# Fitting an antibody Fv to a small auxin up regulated protein

An arginine in a loop near the N terminus marks one end of the binding site on this small auxin up regulated protein from Fabaceae. From there the site runs across hydrophobic strand residues to a helix bearing two glutamates. The binder is an antibody Fv, numbered sequentially along each chain. All structures and binding effects described here are computed, and none has been measured.

Target sequence: MEEGGSRRGYVPVLVGTRKEDVEKIWVTIKAIQHLTIVELLEQSAKEYGYQNGVLKITCDADKFKTILHNISRK

Starting Fv: VH: EVQLVESGGGLVQPGGSLRLSCAASGFIVRADAITWVRQAPGKGLEWIGYIFLVDIIIYYASWAKSRSTISRDTSKNTVYLQMGSLRAEDMAVYYCARDLFGDDDEKHAWGQGTTVTVSS VL: AIRMTQSPSSFSASTGDRVTITCQASESIGKNLSWYQQKPGKAPKLLIYYADELQSGVPSRFSGSGSGTDFTLTISSLQPEDFATYYCAQEPRNIGTPLVFGGGTKVEIK

The predicted pose of the binder on its target:
Amino acid sequence: MEEGGSRRGYVPVLVGTRKEDVEKIWVTIKAIQHLTIVELLEQSAKEYGYQNGVLKITCDADKFKTILHNISRK
Amino acid sequence: EVQLVESGGGLVQPGGSLRLSCAASGFIVRADAITWVRQAPGKGLEWIGYIFLVDIIIYYASWAKSRSTISRDTSKNTVYLQMGSLRAEDMAVYYCARDLFGDDDEKHAWGQGTTVTVSS
Amino acid sequence: AIRMTQSPSSFSASTGDRVTITCQASESIGKNLSWYQQKPGKAPKLLIYYADELQSGVPSRFSGSGSGTDFTLTISSLQPEDFATYYCAQEPRNIGTPLVFGGGTKVEIK
């Protein structure tokens, strides 16, 4: 959460359907606020609980990238 | 037009607590980053903390962490700051602000502040 | 934690003067620095973000420069409405970084 791989205007999100098979995906601060993304974050927090500021989405990584692509085009 | 309005200031006793509100209009405060900043009389600006992505991300300044709580009520489009164990140095104007991350200058906004006075 | 040091803490100037205010970060922050203007009884107003980008609606007499640890706010020709206190602030590079303000520089009429 603190330091490590920071990028201006982005936050890292761990995405995957299994705990051991997650991919780190960099999401813009604008995109992360989109209703669709926030709902995915809330659902994952309900399922896995709070993890000290770690952003996690329980979703297929390729499906998530498609969602991000569609959000970014708008 | 985007507006933020702080409220809940006033006179408090040492050792007491405060609960401030930051009501938003012109945007939905659900996911947006809302930051609390304070300014003691004649002093500079001091960051307290922020809330982001509803309540998934909440960060506090190290001095504030043990006695502060920032929360959000999306149904009222409002963010709150609660702070306990108040002391004289907590006397200040308290501001809330939107988008202090430098990400999107079109979203930048500050409230006008609410004053907290701590009696002796 | 990062400290932001502004110089000078205050000074007097006349309308039309070129004004220069400096800000030093205790460690490199890249270009992640903002400048704010604050008048008595008012909330701060963003002037410059990302060290040198002018906020919409801010007059072009305001400019910022610098990167790393040393930053400068310049007002090319001071106007009556520019007598105020100016703050630099570290912008968060990501959500997990704190927002840190400098101590402020008060620009007073001579």

At the start, light N32, Y50 and E91 surround target R8. Heavy F52 and L53 rest against target I32 and Q33, and heavy R30 forms a salt bridge with target E42. Each variant is built on the running best and compared with it, and its mutations are carried forward only if it takes over that role.

## The hydrophobic center and its rim

The first variant combines heavy A33Q with light Y50D and I95V. Heavy A33 grazes target Q33, light Y50 lies against target R8, and light I95 covers target V11. The result is a predicted loss. The complex cannot be modelled reliably, so any of the three mutations could be responsible.

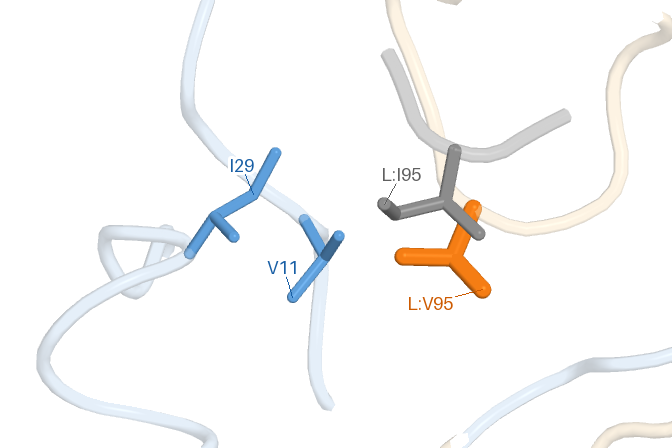
Light I95V beside target V11 and I29, with the old side chain gray, the new one orange and target residues blue. The close-ups each come from a single predicted structure, whose polar contacts are dashed; the discussion ignores those that don't recur across predictions.

Heavy L53 nestles among target I32, Q33 and L55, while light N94 skims target S6 and Y10. Together, heavy L53F and light N94H are predicted to impair binding. No dependable binding geometry emerges, though a rigid ring may fit the leucine's space poorly.

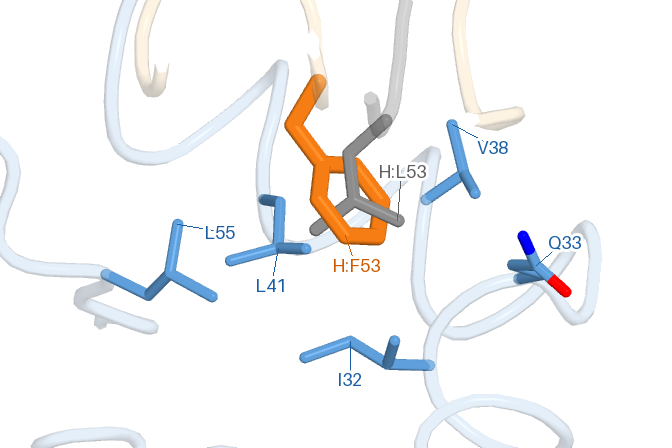
Heavy L53F among target I32, Q33, V38, L41 and L55.

Heavy V54S changes a valine at the edge of target V38 and E42, and light R93L changes an arginine loosely touching target S6 through G9. This variant scores above the starting design and becomes the running best. Heavy S54 hydrogen bonds to target E42, while light L93 stays peripheral and heavy G102 loses its backbone hydrogen bond to target R8. A hydroxyl plausibly suits the glutamate better than a methyl does, although removing positive charge near the target's arginines may also help.

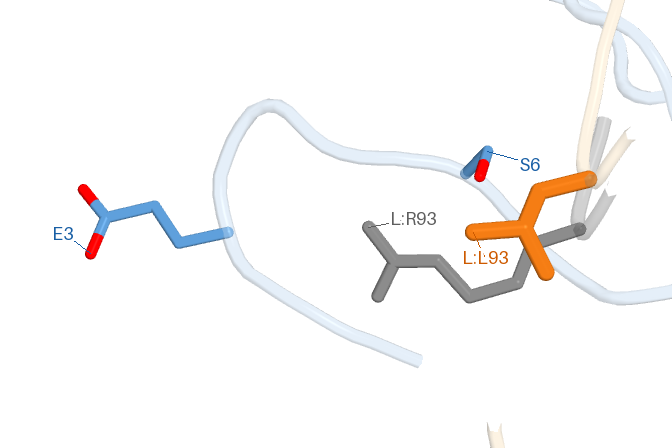
Light R93L near target E3 and S6.

## The charged ends of the site

Next come heavy D32A, heavy D103N and light Y50F. Heavy D32 brushes target Q33, heavy D103 currently has no stable partner, and light Y50 flanks target R8. The set is predicted to destabilize the complex. Light F50 no longer holds that contact, and losing two acidic groups may further reduce attraction to the arginine.

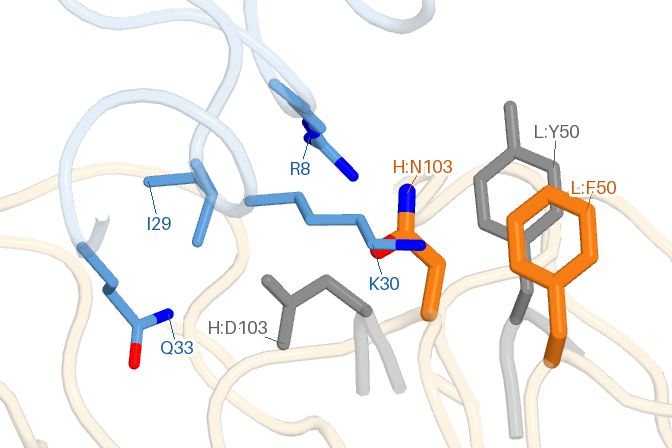
Heavy D103N and light Y50F with target R8, I29, K30 and Q33.

Heavy S54K, I56Y and F101E alter, respectively, the hydrogen bond to target E42, contacts with target L41 and Y50, and a faint contact with target I29. A large predicted loss follows, with no trustworthy model of the complex. Lysine could in principle pair with the glutamate, but it may be too long for this position.

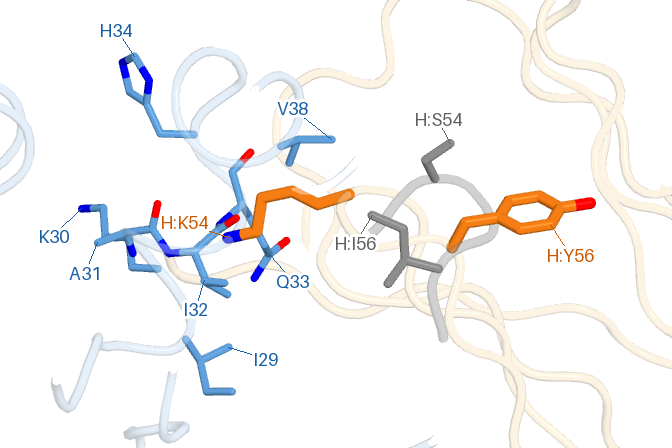
Heavy I56Y and S54K, with the variant laid onto the earlier design's pose, near target I29 through H34 and V38.

Heavy R30 now leans on target L35 and bridges both E39 and E42, while light N32 hydrogen bonds to target R8. With heavy R30S and light N32F, the design scores far below the running best. Its placement is uncertain, but serine cannot form those salt bridges and phenylalanine cannot make that hydrogen bond, so both ends probably lose polar support.

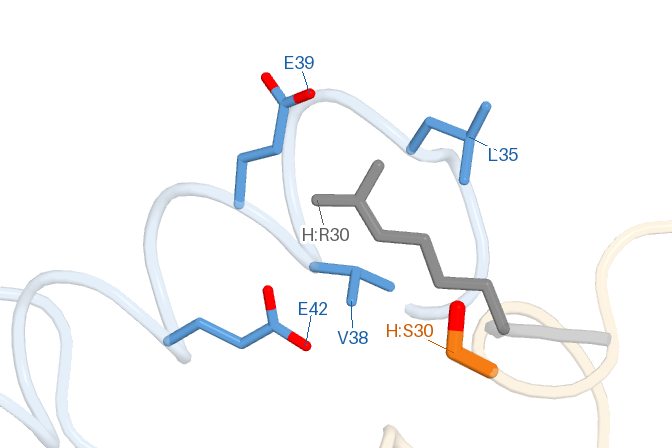
Heavy R30S facing target L35, V38, E39 and E42.

## Heavy CDR2 and its neighbors

Heavy I57V shortens a side chain resting on target L55. It comes with heavy D99F and F101M, at positions that just reach target Q33 and I29, respectively. Predicted binding is essentially unchanged, and the variant is set aside. Heavy V57 touches the target only lightly and F99 finds no partner, while heavy M101 meets target Q33 and heavy F52 gains target I29. These small shifts may cancel.

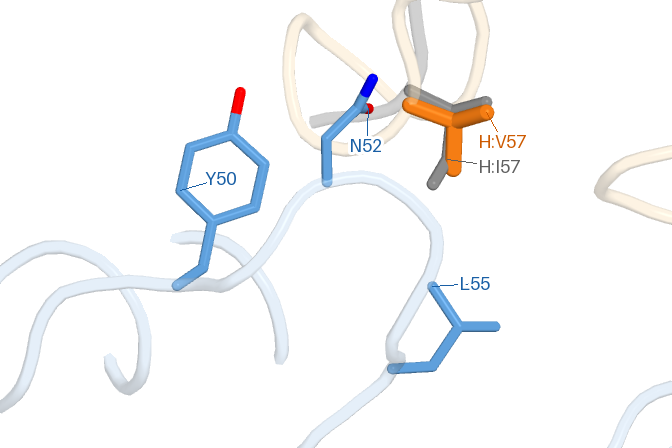
Heavy I57V near target Y50, N52 and L55.

Heavy S54R and I56Q replace the partners of target E42 and of target L41 and Y50, while light L93Q changes a residue skirting target S6 through Y10. The trio is predicted to impair binding severely, and the model settles on no clear arrangement. Crowding at heavy 54 and a polar amide against the target's leucine are both possible causes.

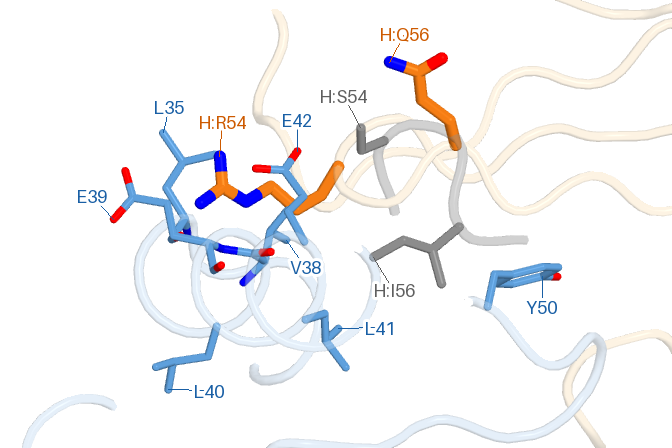
Heavy S54R and I56Q, with the variant laid onto the earlier design's pose, near target L35, V38 through E42, and Y50.

Heavy I57V returns, this time with light E53K and I95L. Heavy I57 contacts target L55, light E53 has no lasting contact, and light I95 spans target V11 and L55. The outcome is a predicted gain, and all three enter the running best. Light L95 keeps both partners and light L93 now lies against target R8, while heavy V57 loosens and light K53 remains unengaged. Leucine may fit the strand surface better, but the contacts do not single out a cause.

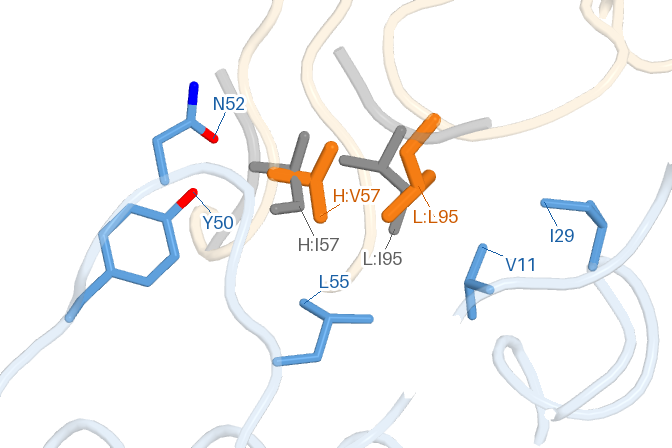
Heavy I57V and light I95L with target V11, I29, Y50, N52 and L55.

Heavy I56Y again replaces the isoleucine against target L41 and Y50. Alongside it, heavy Y59H and light G30D alter marginal contacts with target G53 and R8, respectively. This variant is predicted to destabilize the complex substantially. Heavy Y56 reaches target A45 and Y50 but leaves L41, the other two new residues make no steady contact, and heavy R30 loses target E39. The larger ring may shift the antibody along the helix.

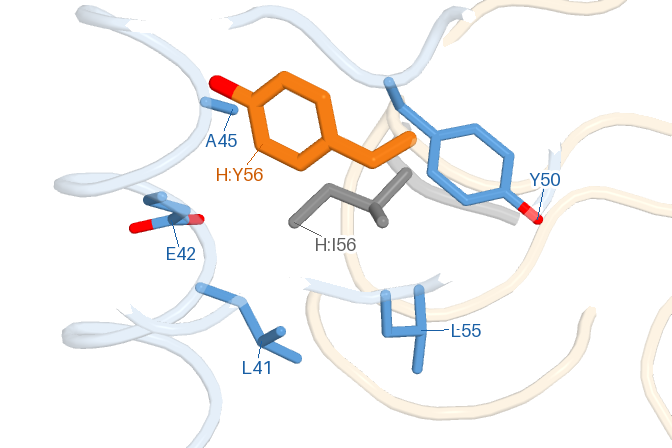
Heavy I56Y among target L41, E42, A45, Y50 and L55.

## Light CDR3 and the opposing heavy loops

Heavy S54G and light L93G remove side chains that engage target E42 and R8, respectively. The pair scores below the running best. Light G93 retains the backbone hydrogen bond to target G9, and light N32 regains its bond to target R8, but both side-chain contacts vanish. Those losses, perhaps with added loop flexibility, offer a likely explanation.

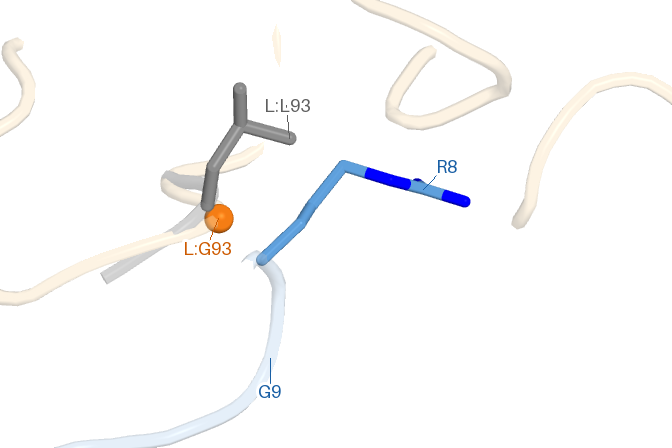
Light L93G beside target R8 and G9.

Heavy K107R changes a lysine on the fringe of target Q33, and light L95Y changes the leucine over target V11 and L55. Together they give a predicted loss. Yet light Y95 keeps both partners and hydrogen bonds to the backbone of target G53, while light N32 and E91 regain polar contacts with target R8. The contacts leave this result unexplained.

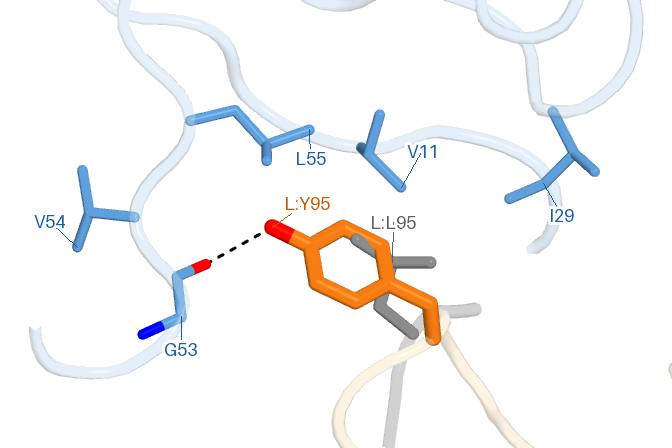
Light L95Y with target V11, I29, G53, V54 and L55.

Heavy L53W enlarges the residue among target I32, Q33 and L55, and heavy S54T adds a methyl to the partner of target E42. The variant scores far below the running best, without a credible docked structure. Since threonine keeps a hydroxyl, added bulk at one or both positions is the likelier problem.

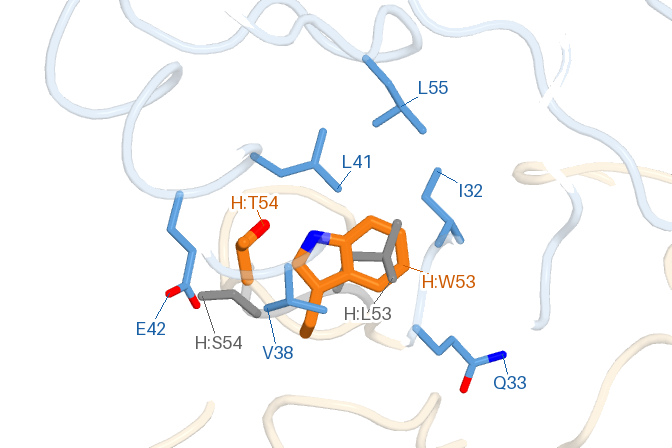
Heavy L53W and S54T with target I32, Q33, V38, L41, E42 and L55.

Light N94 now hydrogen bonds to target S6, and light G96 has no persistent contact. Light N94Y and G96Y are together predicted to stabilize the complex, giving a new running best. Light Y94 lies across target R8, G9, V11 and I29 and hydrogen bonds to the G9 backbone, while light Y96 covers target G53. Heavy G102 and light N32 regain bonds to target R8 and heavy F52 gains target I29, though heavy I58 loses a backbone bond to target N52. The rings probably fill open space, helped by target glycines that leave the backbone accessible.

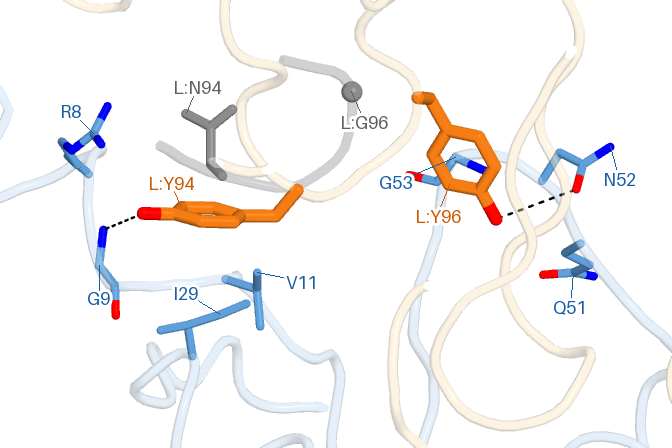
Light N94Y and G96Y with target R8, G9, V11, I29, Q51, N52 and G53.

## Heavy CDR1 and CDR3

Heavy A31 sits against target Q33, and heavy G102 bonds through its backbone to target R8. Heavy A31T with G102D is predicted to impair binding. Heavy T31 adds contact with target V38 and a hydrogen bond to the Q33 backbone, but heavy D102 loses the bond to R8. Heavy R30 also releases target E39, and heavy L53 leaves target L41 and L55, losses that may outweigh the additions.

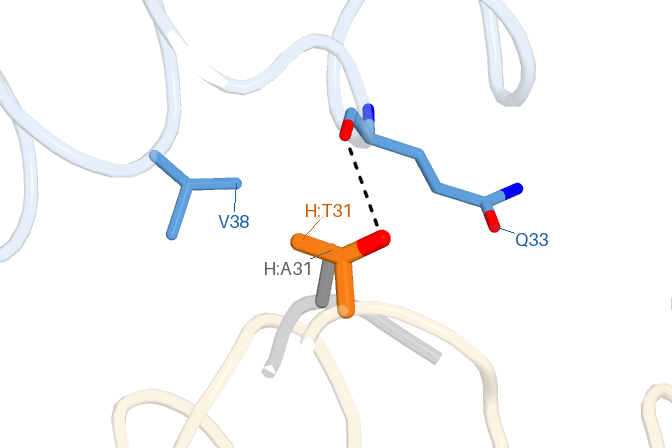
Heavy A31T beside target Q33 and V38.

The same heavy A31T mutation, at the contact with target Q33, is then paired with heavy F101M, where phenylalanine grazes target R8. This too is a predicted loss. Heavy T31 makes the same new contacts and M101 makes no stable ones, while heavy R30 again loses target E39 and heavy L53 loses target L41. The repeated pattern suggests that threonine displaces neighboring contacts, although it is never tested alone.

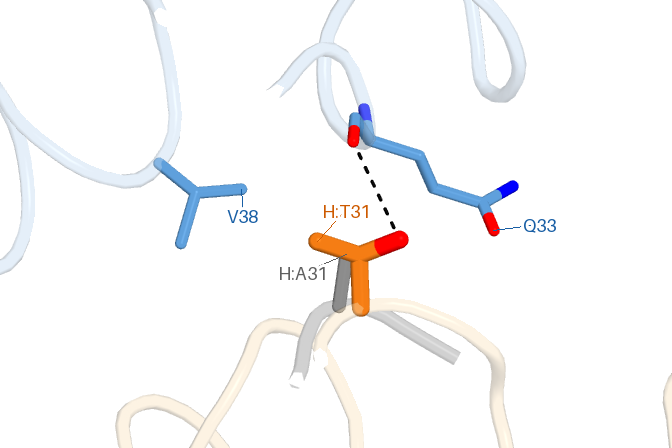
Heavy A31T, from the variant with heavy F101M, against target Q33 and V38.

## The assembled interface

The best design carries heavy V54S and I57V with light E53K, R93L, N94Y, I95L and G96Y. It scores far above the starting Fv, and its predicted interface is moderately confident.

Final Fv: VH: EVQLVESGGGLVQPGGSLRLSCAASGFIVRADAITWVRQAPGKGLEWIGYIFLSDIVIYYASWAKSRSTISRDTSKNTVYLQMGSLRAEDMAVYYCARDLFGDDDEKHAWGQGTTVTVSS VL: AIRMTQSPSSFSASTGDRVTITCQASESIGKNLSWYQQKPGKAPKLLIYYADKLQSGVPSRFSGSGSGTDFTLTISSLQPEDFATYYCAQEPLYLYTPLVFGGGTKVEIK

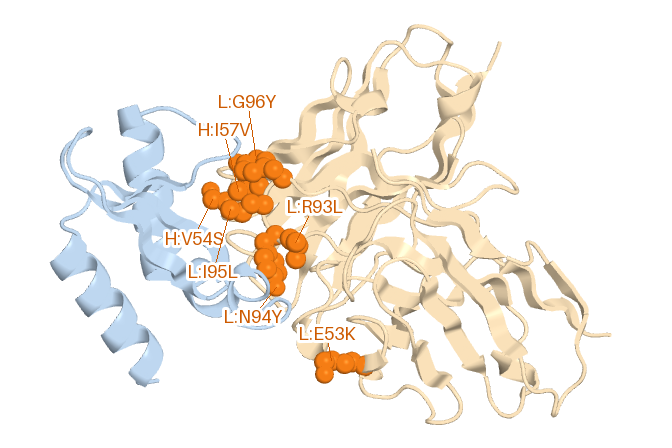
The whole final complex, with the target pale blue, the binder pale orange and side chains that differ from the start as orange spheres.

## What the target asks of a binder

The predictions favor polar partners at both ends of the site. Target R8 takes salt bridges from light E91 and heavy D103, hydrogen bonds from light N32 and the heavy G102 backbone, and the ring of light Y50. On the helix, heavy R30 pairs with target E39 and E42, and E42 also engages heavy framework R72 and the small hydroxyl side chain of heavy S54.

Between these ends, the predictions favor aliphatic residues at heavy 53, heavy 56 and light 95, covering target I32, L41, L55 and V11. Aromatic rings suit heavy 52, against target I29 and Q33, and light 94 and 96, beside target G9 and G53. Because mutations always come in groups, individual preferences remain inferences. The patterns to avoid are extra bulk at heavy 31, 53, 54 and 56, removal of the partners of target R8 and E42, and new hydrogen bonds that come at the cost of established contacts.